Client: The target is the YdhG-like domain-containing protein.

Target sequence: MERLSKDKQVQKFLEEMMKTDNKKFIILESIRNVVYTNNEKTKERIMYGGIMFSAEKDWGGIYVYKNHISFEFSEGFKLNDPENLLQGTGNKRRHLKLKSVSEISDKKVDFFVKQTLLF

Starting minibinder: MNDILAGSKFGELSLEEQKEVVEQYVKELFAEGKTAEEIMVAVIKILNNKDNDYTDDLFSHARGVAEAIEENQ

Backbone model:
Amino acid sequence: MERLSKDKQVQKFLEEMMKTDNKKFIILESIRNVVYTNNEKTKERIMYGGIMFSAEKDWGGIYVYKNHISFEFSEGFKLNDPENLLQGTGNKRRHLKLKSVSEISDKKVDFFVKQTLLF
Amino acid sequence: MNDILAGSKFGELSLEEQKEVVEQYVKELFAEGKTAEEIMVAVIKILNNKDNDYTDDLFSHARGVAEAIEENQ
Repeated sequence: MERLSKDKQVQKFLEEMMKTDNKKFIILESIRNVVYTNNEKTKERIMYGGIMFSAEKDWGGIYVYKNHISFEFSEGFKLNDPENLLQGTGNKRRHLKLKSVSEISDKKVDFFVKQTLLF
Repeated sequence: MNDILAGSKFGELSLEEQKEVVEQYVKELFAEGKTAEEIMVAVIKILNNKDNDYTDDLFSHARGVAEAIEENQ
């Protein structure tokens, strides 16, 4: 595990995922690396069985499903999305469906995280 | 409403009808005394048993319902 969590419940969740579903763990680790590379002070906690990220307020989260991982942006409707990569039918929330580590690059996770955390 | 959510007919519904079914399930679990965390874990389990393109939207909708109920308590 390359990046430990300061939150004990998040750390336990990551350790259990690493043991039980390494493919999904690698996706989770890669998302967290993108998040913390852009802002080392980002807070995280367990919420609704997933990882919630916050700065001044909750801005996004990771949710684990049977066949994919969802990276959700709480106000994803505000993000610039010229390639129409974000999905979601709600008023504010948008998400990216991630099935492999390569999709973190293919679906521009860094691009959306930068908009959320830096601008 | 739970029978529809658990059964094969759920996938035949429109997205809006699926949202209504999931919303009613959330409300029923609150009435049974479940916490929002327990409810959303239960929702994920049921949605993961479906081969459904709308899983993320249904989860997000259910989450919005649970948050609204907690704010009114």

Consultant: Every structure and binding effect here is computed, not measured.

Client: The first step makes binder replacements L15V, E37V, F59L and E67G. On the target, L15 touches T89, E37 hydrogen-bonds to the Y48 and G49 backbone, F59 lies against Y63 and Y65, and E67 pairs with R93. Does this weaken or strengthen the association?

Consultant: It is predicted to weaken it greatly. No reliable bound arrangement emerges, and no single replacement can be blamed. The start remains the reference, the best design so far, on which each step builds.

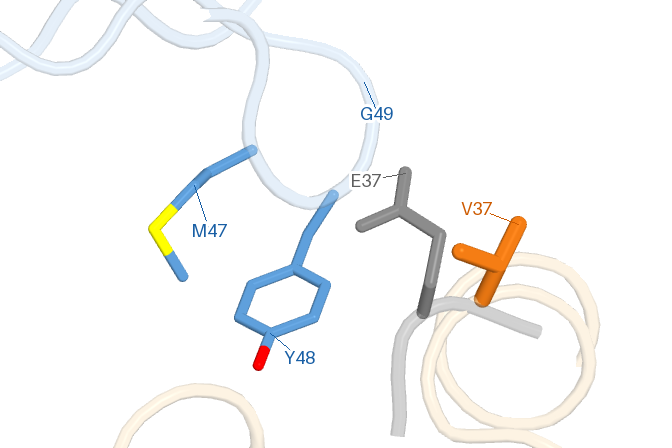
E37V beside target M47, Y48 and G49, with the old side chain gray, the new one orange and target residues blue. Here and below, any dashes link polar atoms that lie close in one sampled model; a bond that most other predictions lack is treated as absent in the text.

Client: Binder D57 touches target T89 and hydrogen-bonds to its side chain and backbone. Is D57V an improvement?

Consultant: No, a large predicted regression. Valine only grazes target T89 and H95. Its side chain cannot hydrogen-bond, which probably costs the binder its hold on the T89 loop.

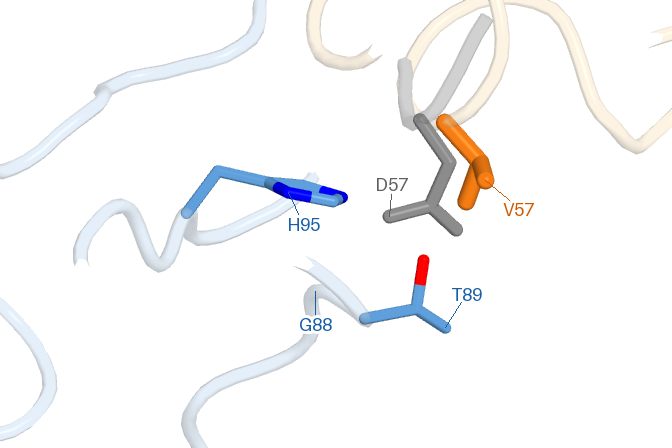
D57V beside target G88, T89 and H95.

Client: Next come E37L, M40A, F59V and E67M. On the target, E37 bonds to the Y48 loop, M40 touches Y48, F59 meets Y63 and Y65, and E67 pairs with R93. Is this bad news for binding?

Consultant: Yes, very bad news in the prediction. L37, A40 and M67 all touch target Y48, while V59 keeps only Y65. Lost polar bonds and smaller side chains could both contribute.

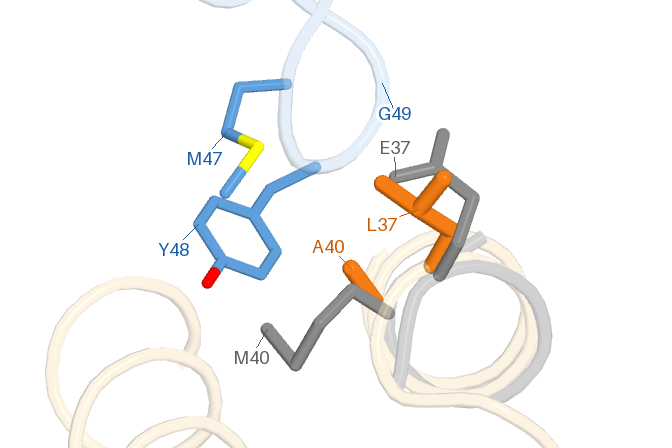
E37L and M40A near target M47, Y48 and G49.

Client: Binder K19 hydrogen-bonds to target T89, and the backbone of binder S60 to target R93. Is K19H with S60W affinity-enhancing, affinity-reducing or neutral?

Consultant: Affinity-reducing, as modelled. H19 has no lasting contact, while W60 meets target Y63, E72 and R93. Binder D56 loses its salt bridge to target K97, so tryptophan may crowd the site, though its effect isn't isolated.

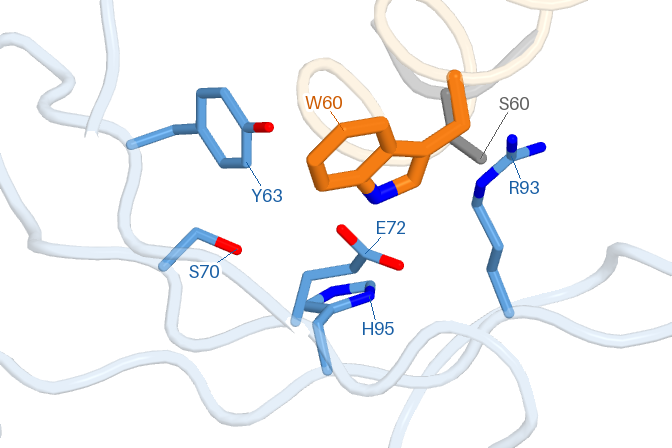
S60W among target Y63, E72 and R93.

Client: Binder F59 touches target Y63 and Y65. Binder R63 touches target Y48, bonds to Y63 and pairs with E72, close to R93. Is F59H with R63I neutral?

Consultant: No, it's predicted to be beneficial, and both enter the reference. H59 keeps the ring contacts and adds hydrogen bonds to target Y65 and the Y48 backbone. I63 rests against target Y48, Y63 and R93. The gain may reflect the new bonds, the removal of a positive charge beside R93, or both.

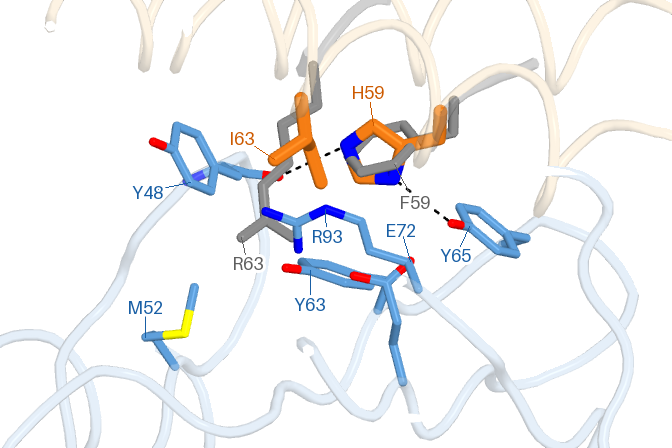
R63I and F59H among target Y48, Y63, Y65, E72 and R93.

Client: Binder L15 touches target T89, and binder E70 just brushes target Y48. Does L15V with E70Y help or hurt?

Consultant: It hurts predicted binding badly. V15 hardly reaches T89, Y70 finds no stable partner, and binder D57 loses its bond to the T89 side chain. That loop may be disturbed, but the contacts don't fully explain so large a drop.

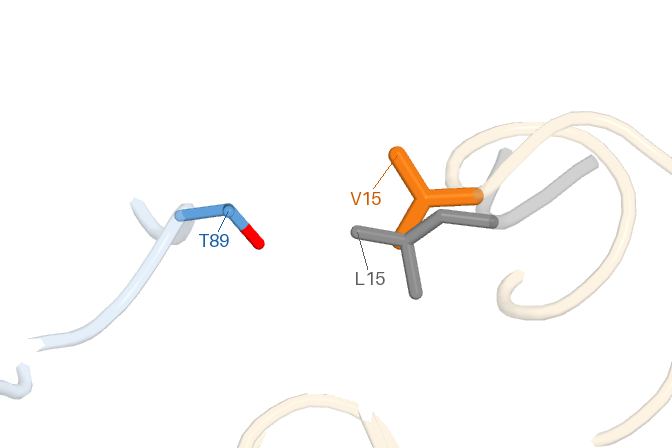
L15V beside target T89.

Client: Binder D57 bonds to target T89, while binder I63 contacts target Y48, Y63 and R93. Does D57H with I63R weaken or strengthen the association?

Consultant: It greatly weakens the modelled association. H57 touches T89 without hydrogen-bonding. R63 regains its salt bridge to target E72, but again sits near the positive R93. Either replacement could be responsible.

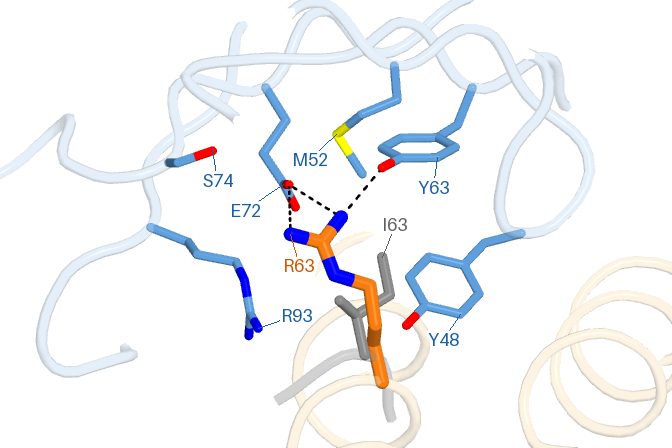
I63R among target Y48, Y63, E72 and R93.

Client: Binder N48 touches target Y65 and K66 and bonds to the K66 backbone. Is N48Y an improvement?

Consultant: Yes, a predicted improvement, and it joins the reference. The new tyrosine lies along target V64, Y65 and K66, hydrogen-bonds to K24, and bonds backbone to backbone with K66. This broader contact probably helps, even though binder H59 loses touch with target Y65.

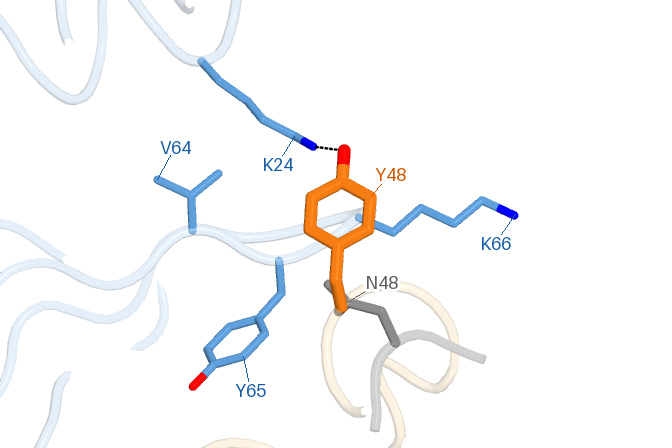
Binder N48Y beside target K24, V64, Y65 and K66.

Client: Is D57Y bad news, given the aspartate's hydrogen bonds to target T89?

Consultant: Yes, predicted binding is worse. Y57 lies against target G88, T89 and H95, but makes no hydrogen bonds there. As with valine and histidine, contact alone seems a poor substitute for the aspartate's bonds.

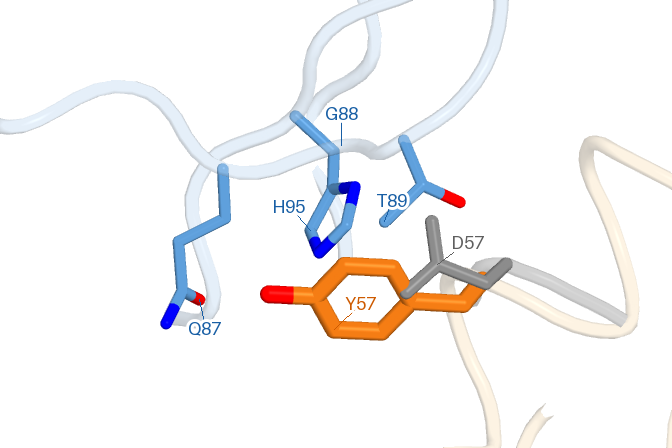
D57Y beside target G88, T89 and H95.

Client: Binder I44 now touches target G49, Y63 and Y65, and binder I63 touches target Y48 and R93. How would you classify I44L with I63F?

Consultant: About neutral for predicted affinity, so the reference stays. L44 keeps the same partners and F63 adds target M52, but binder H59 and E67 lose their bonds to target Y48. Gains and losses may cancel.

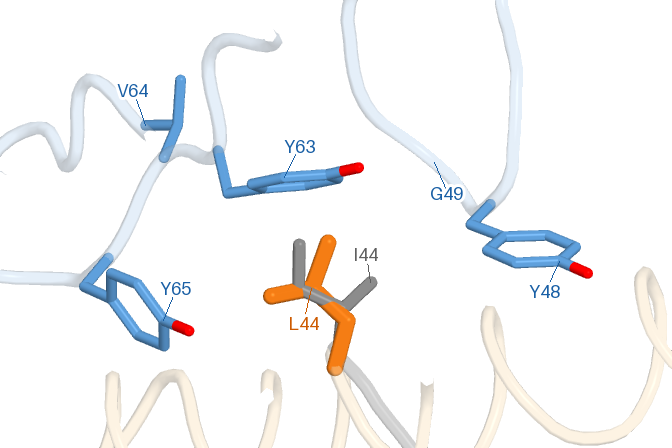
I44L near target G49, Y63 and Y65.

Client: Binder M40 touches target Y48, and I44 has those same partners. Is M40I with I44Q a neutral change?

Consultant: No, it's computed to be beneficial, and both are carried forward. I40 keeps the contact with target Y48, now joined by binder V41. Q44 touches target Y65 and hydrogen-bonds to the V64 backbone. Satisfying that backbone group may help, though neither replacement is seen alone.

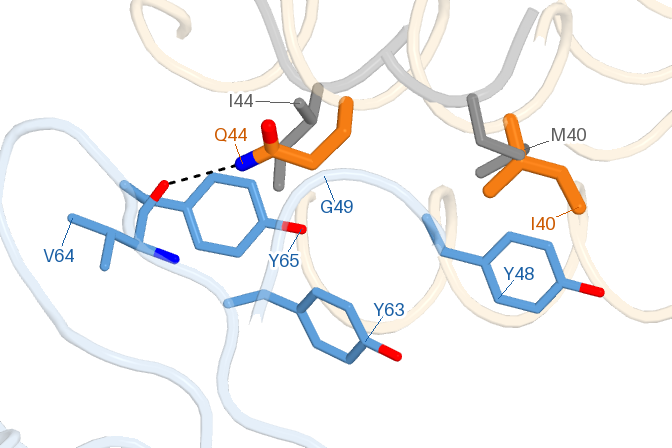
I44Q and M40I near target Y48, V64 and Y65.

Client: Now E37D, Y48S, T55V and S60A. Binder E37 touches target Y48, while the binder's own Y48 meets target K24 and V64 through K66. T55 touches target Y65, and S60 bonds to target E72 and touches R93. Does the set help or hurt?

Consultant: It helps in the prediction and becomes the reference. D37 touches target M47 and bonds to the Y48 backbone. S48 keeps just the backbone bond to target K66, V55 meets Y65, and A60 meets R93. Binder D51 also gains a bond to target N67. The new bonds may outweigh the lost ring contacts, but the credit can't be divided.

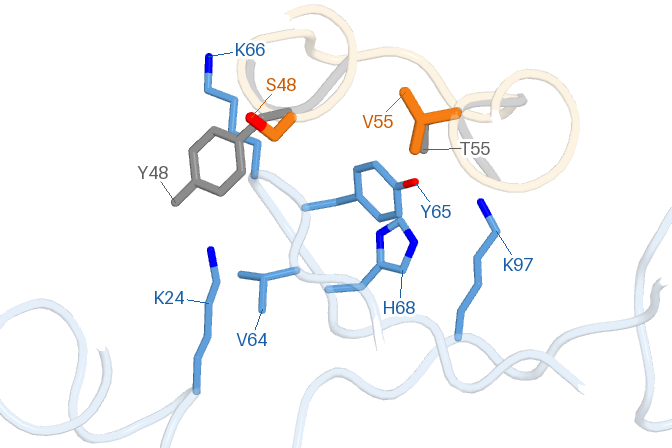
Binder Y48S and T55V near target K24, V64, Y65 and K66.

Client: Binder K50, in a loop, only skims target K66. Does K50Q weaken or strengthen the association?

Consultant: Neither, as predicted, and it isn't kept. Q50 is just as peripheral. Binder D51 gains a salt bridge to K66, with no evident benefit.

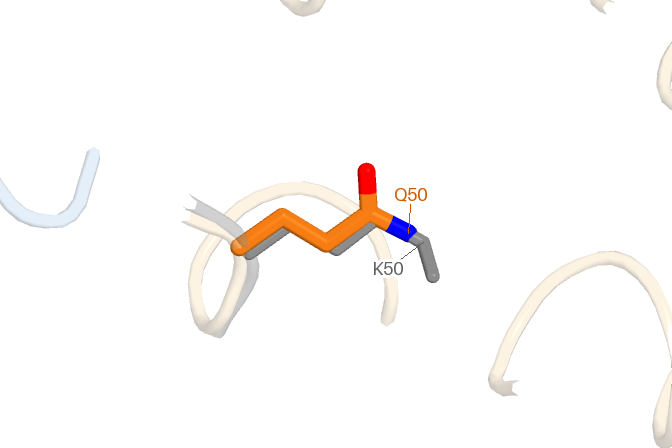
K50Q, with no target residue near enough to draw.

Client: Binder A36 grazes target Y48, and binder V55 rests on target Y65. Is A36K with V55E an improvement?

Consultant: No, expected binding is about the same, and the reference stands. K36 leans on Y48 and E55 still meets Y65. Binder D37 loses target M47 and binder E67 its bond to target Y48, perhaps offsetting the added contact.

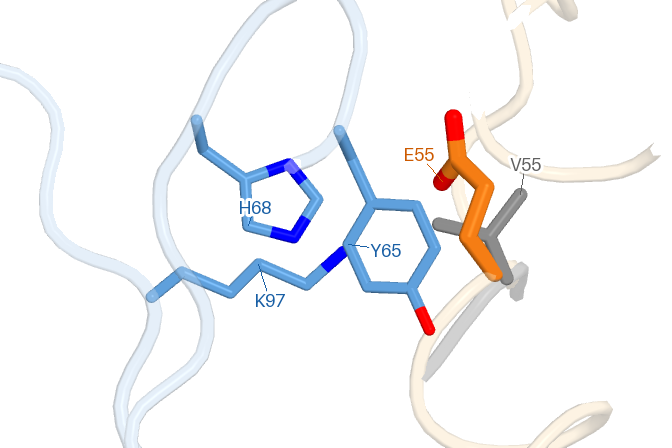
V55E beside target Y65, H68 and K97.

Client: Is V55M bad news, given that valine's contact with target Y65?

Consultant: Yes, modelled binding is worse. M55 still touches Y65, but binder Q44 stops nestling against target G49 and Y65. Methionine may disturb that neighboring fit. Length alone is a doubtful explanation, since glutamate is tolerated alongside A36K.

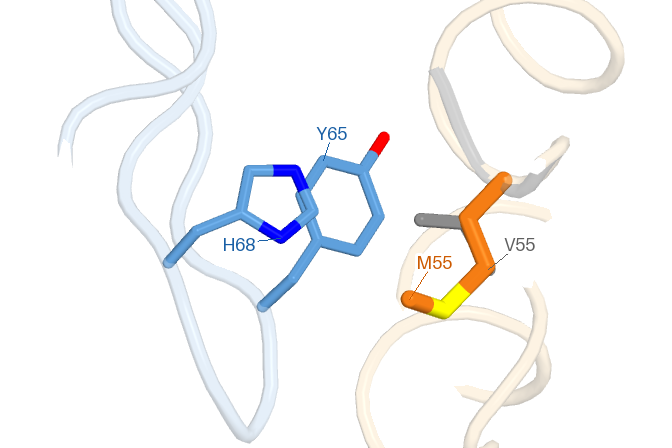
V55M beside target Y65 and H68.

Client: Consider I40F, L47A, D56G and G64A. On the target, I40 touches Y48, L47 brushes Y65 and G64 brushes R93. D56 bonds to target H68 and S70, touches H95 and pairs with K97. Is this enhancing, reducing or neutral?

Consultant: Strongly affinity-reducing in the prediction, with no dependable bound structure. Losing the polar network of D56 is a plausible cause, but the other replacements could matter too.

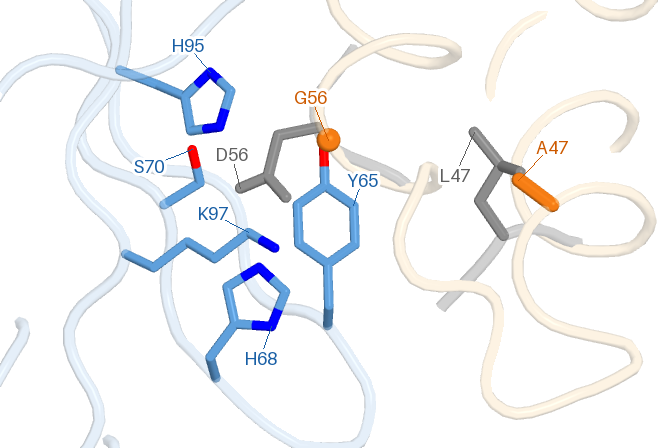
D56G and L47A near target Y65, H68, S70, H95 and K97.

Client: Which design is best overall?

Consultant: The current reference, predicted to bind far better than the start. It carries E37D, M40I, I44Q, N48S, T55V, F59H, S60A and R63I.

Final sequence: MNDILAGSKFGELSLEEQKEVVEQYVKELFAEGKTADEIIVAVQKILSNKDNDYVDDLHAHAIGVAEAIEENQ

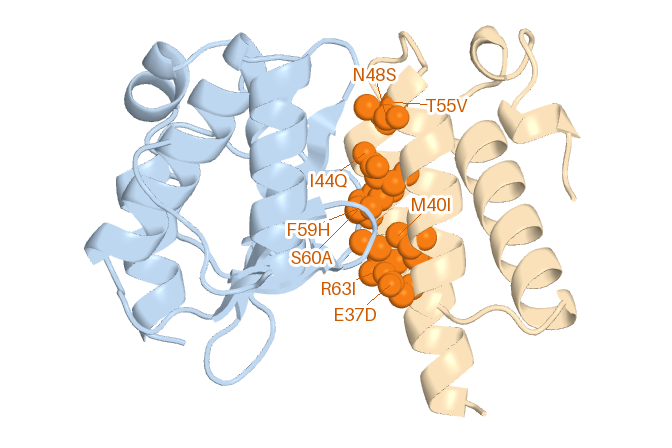
The final complex, with the target pale blue, the binder pale orange and side chains that differ from the start as orange spheres.

Client: What does this target want from a binder?

Consultant: The predictions favor short acidic anchors on the binder's third helix. D57, bonding to target T89, has the clearest support. D56 engages target H68, S70 and K97, though it is never replaced alone. Further along, they favor histidine at 59, bonding to the target Y48 backbone, together with an uncharged, hydrophobic residue at 63 beside target R93, which also pairs with binder E67.

On the second helix, the favored combination has D37 and Q44 hydrogen-bonding to the target backbone, with hydrophobic I40 against target Y48. Binder position 48 holds target K66 through its backbone, as either tyrosine or serine.

Compact residues appear to suit binder positions 55 and 60. The predictions argue against methionine at 55 and against trading the hydrogen bonds of D57 for hydrophobic or aromatic contact. Less certainly, since these come with other replacements, they disfavor tryptophan at 60, glycine at 56 and nonpolar residues at 37 and 67.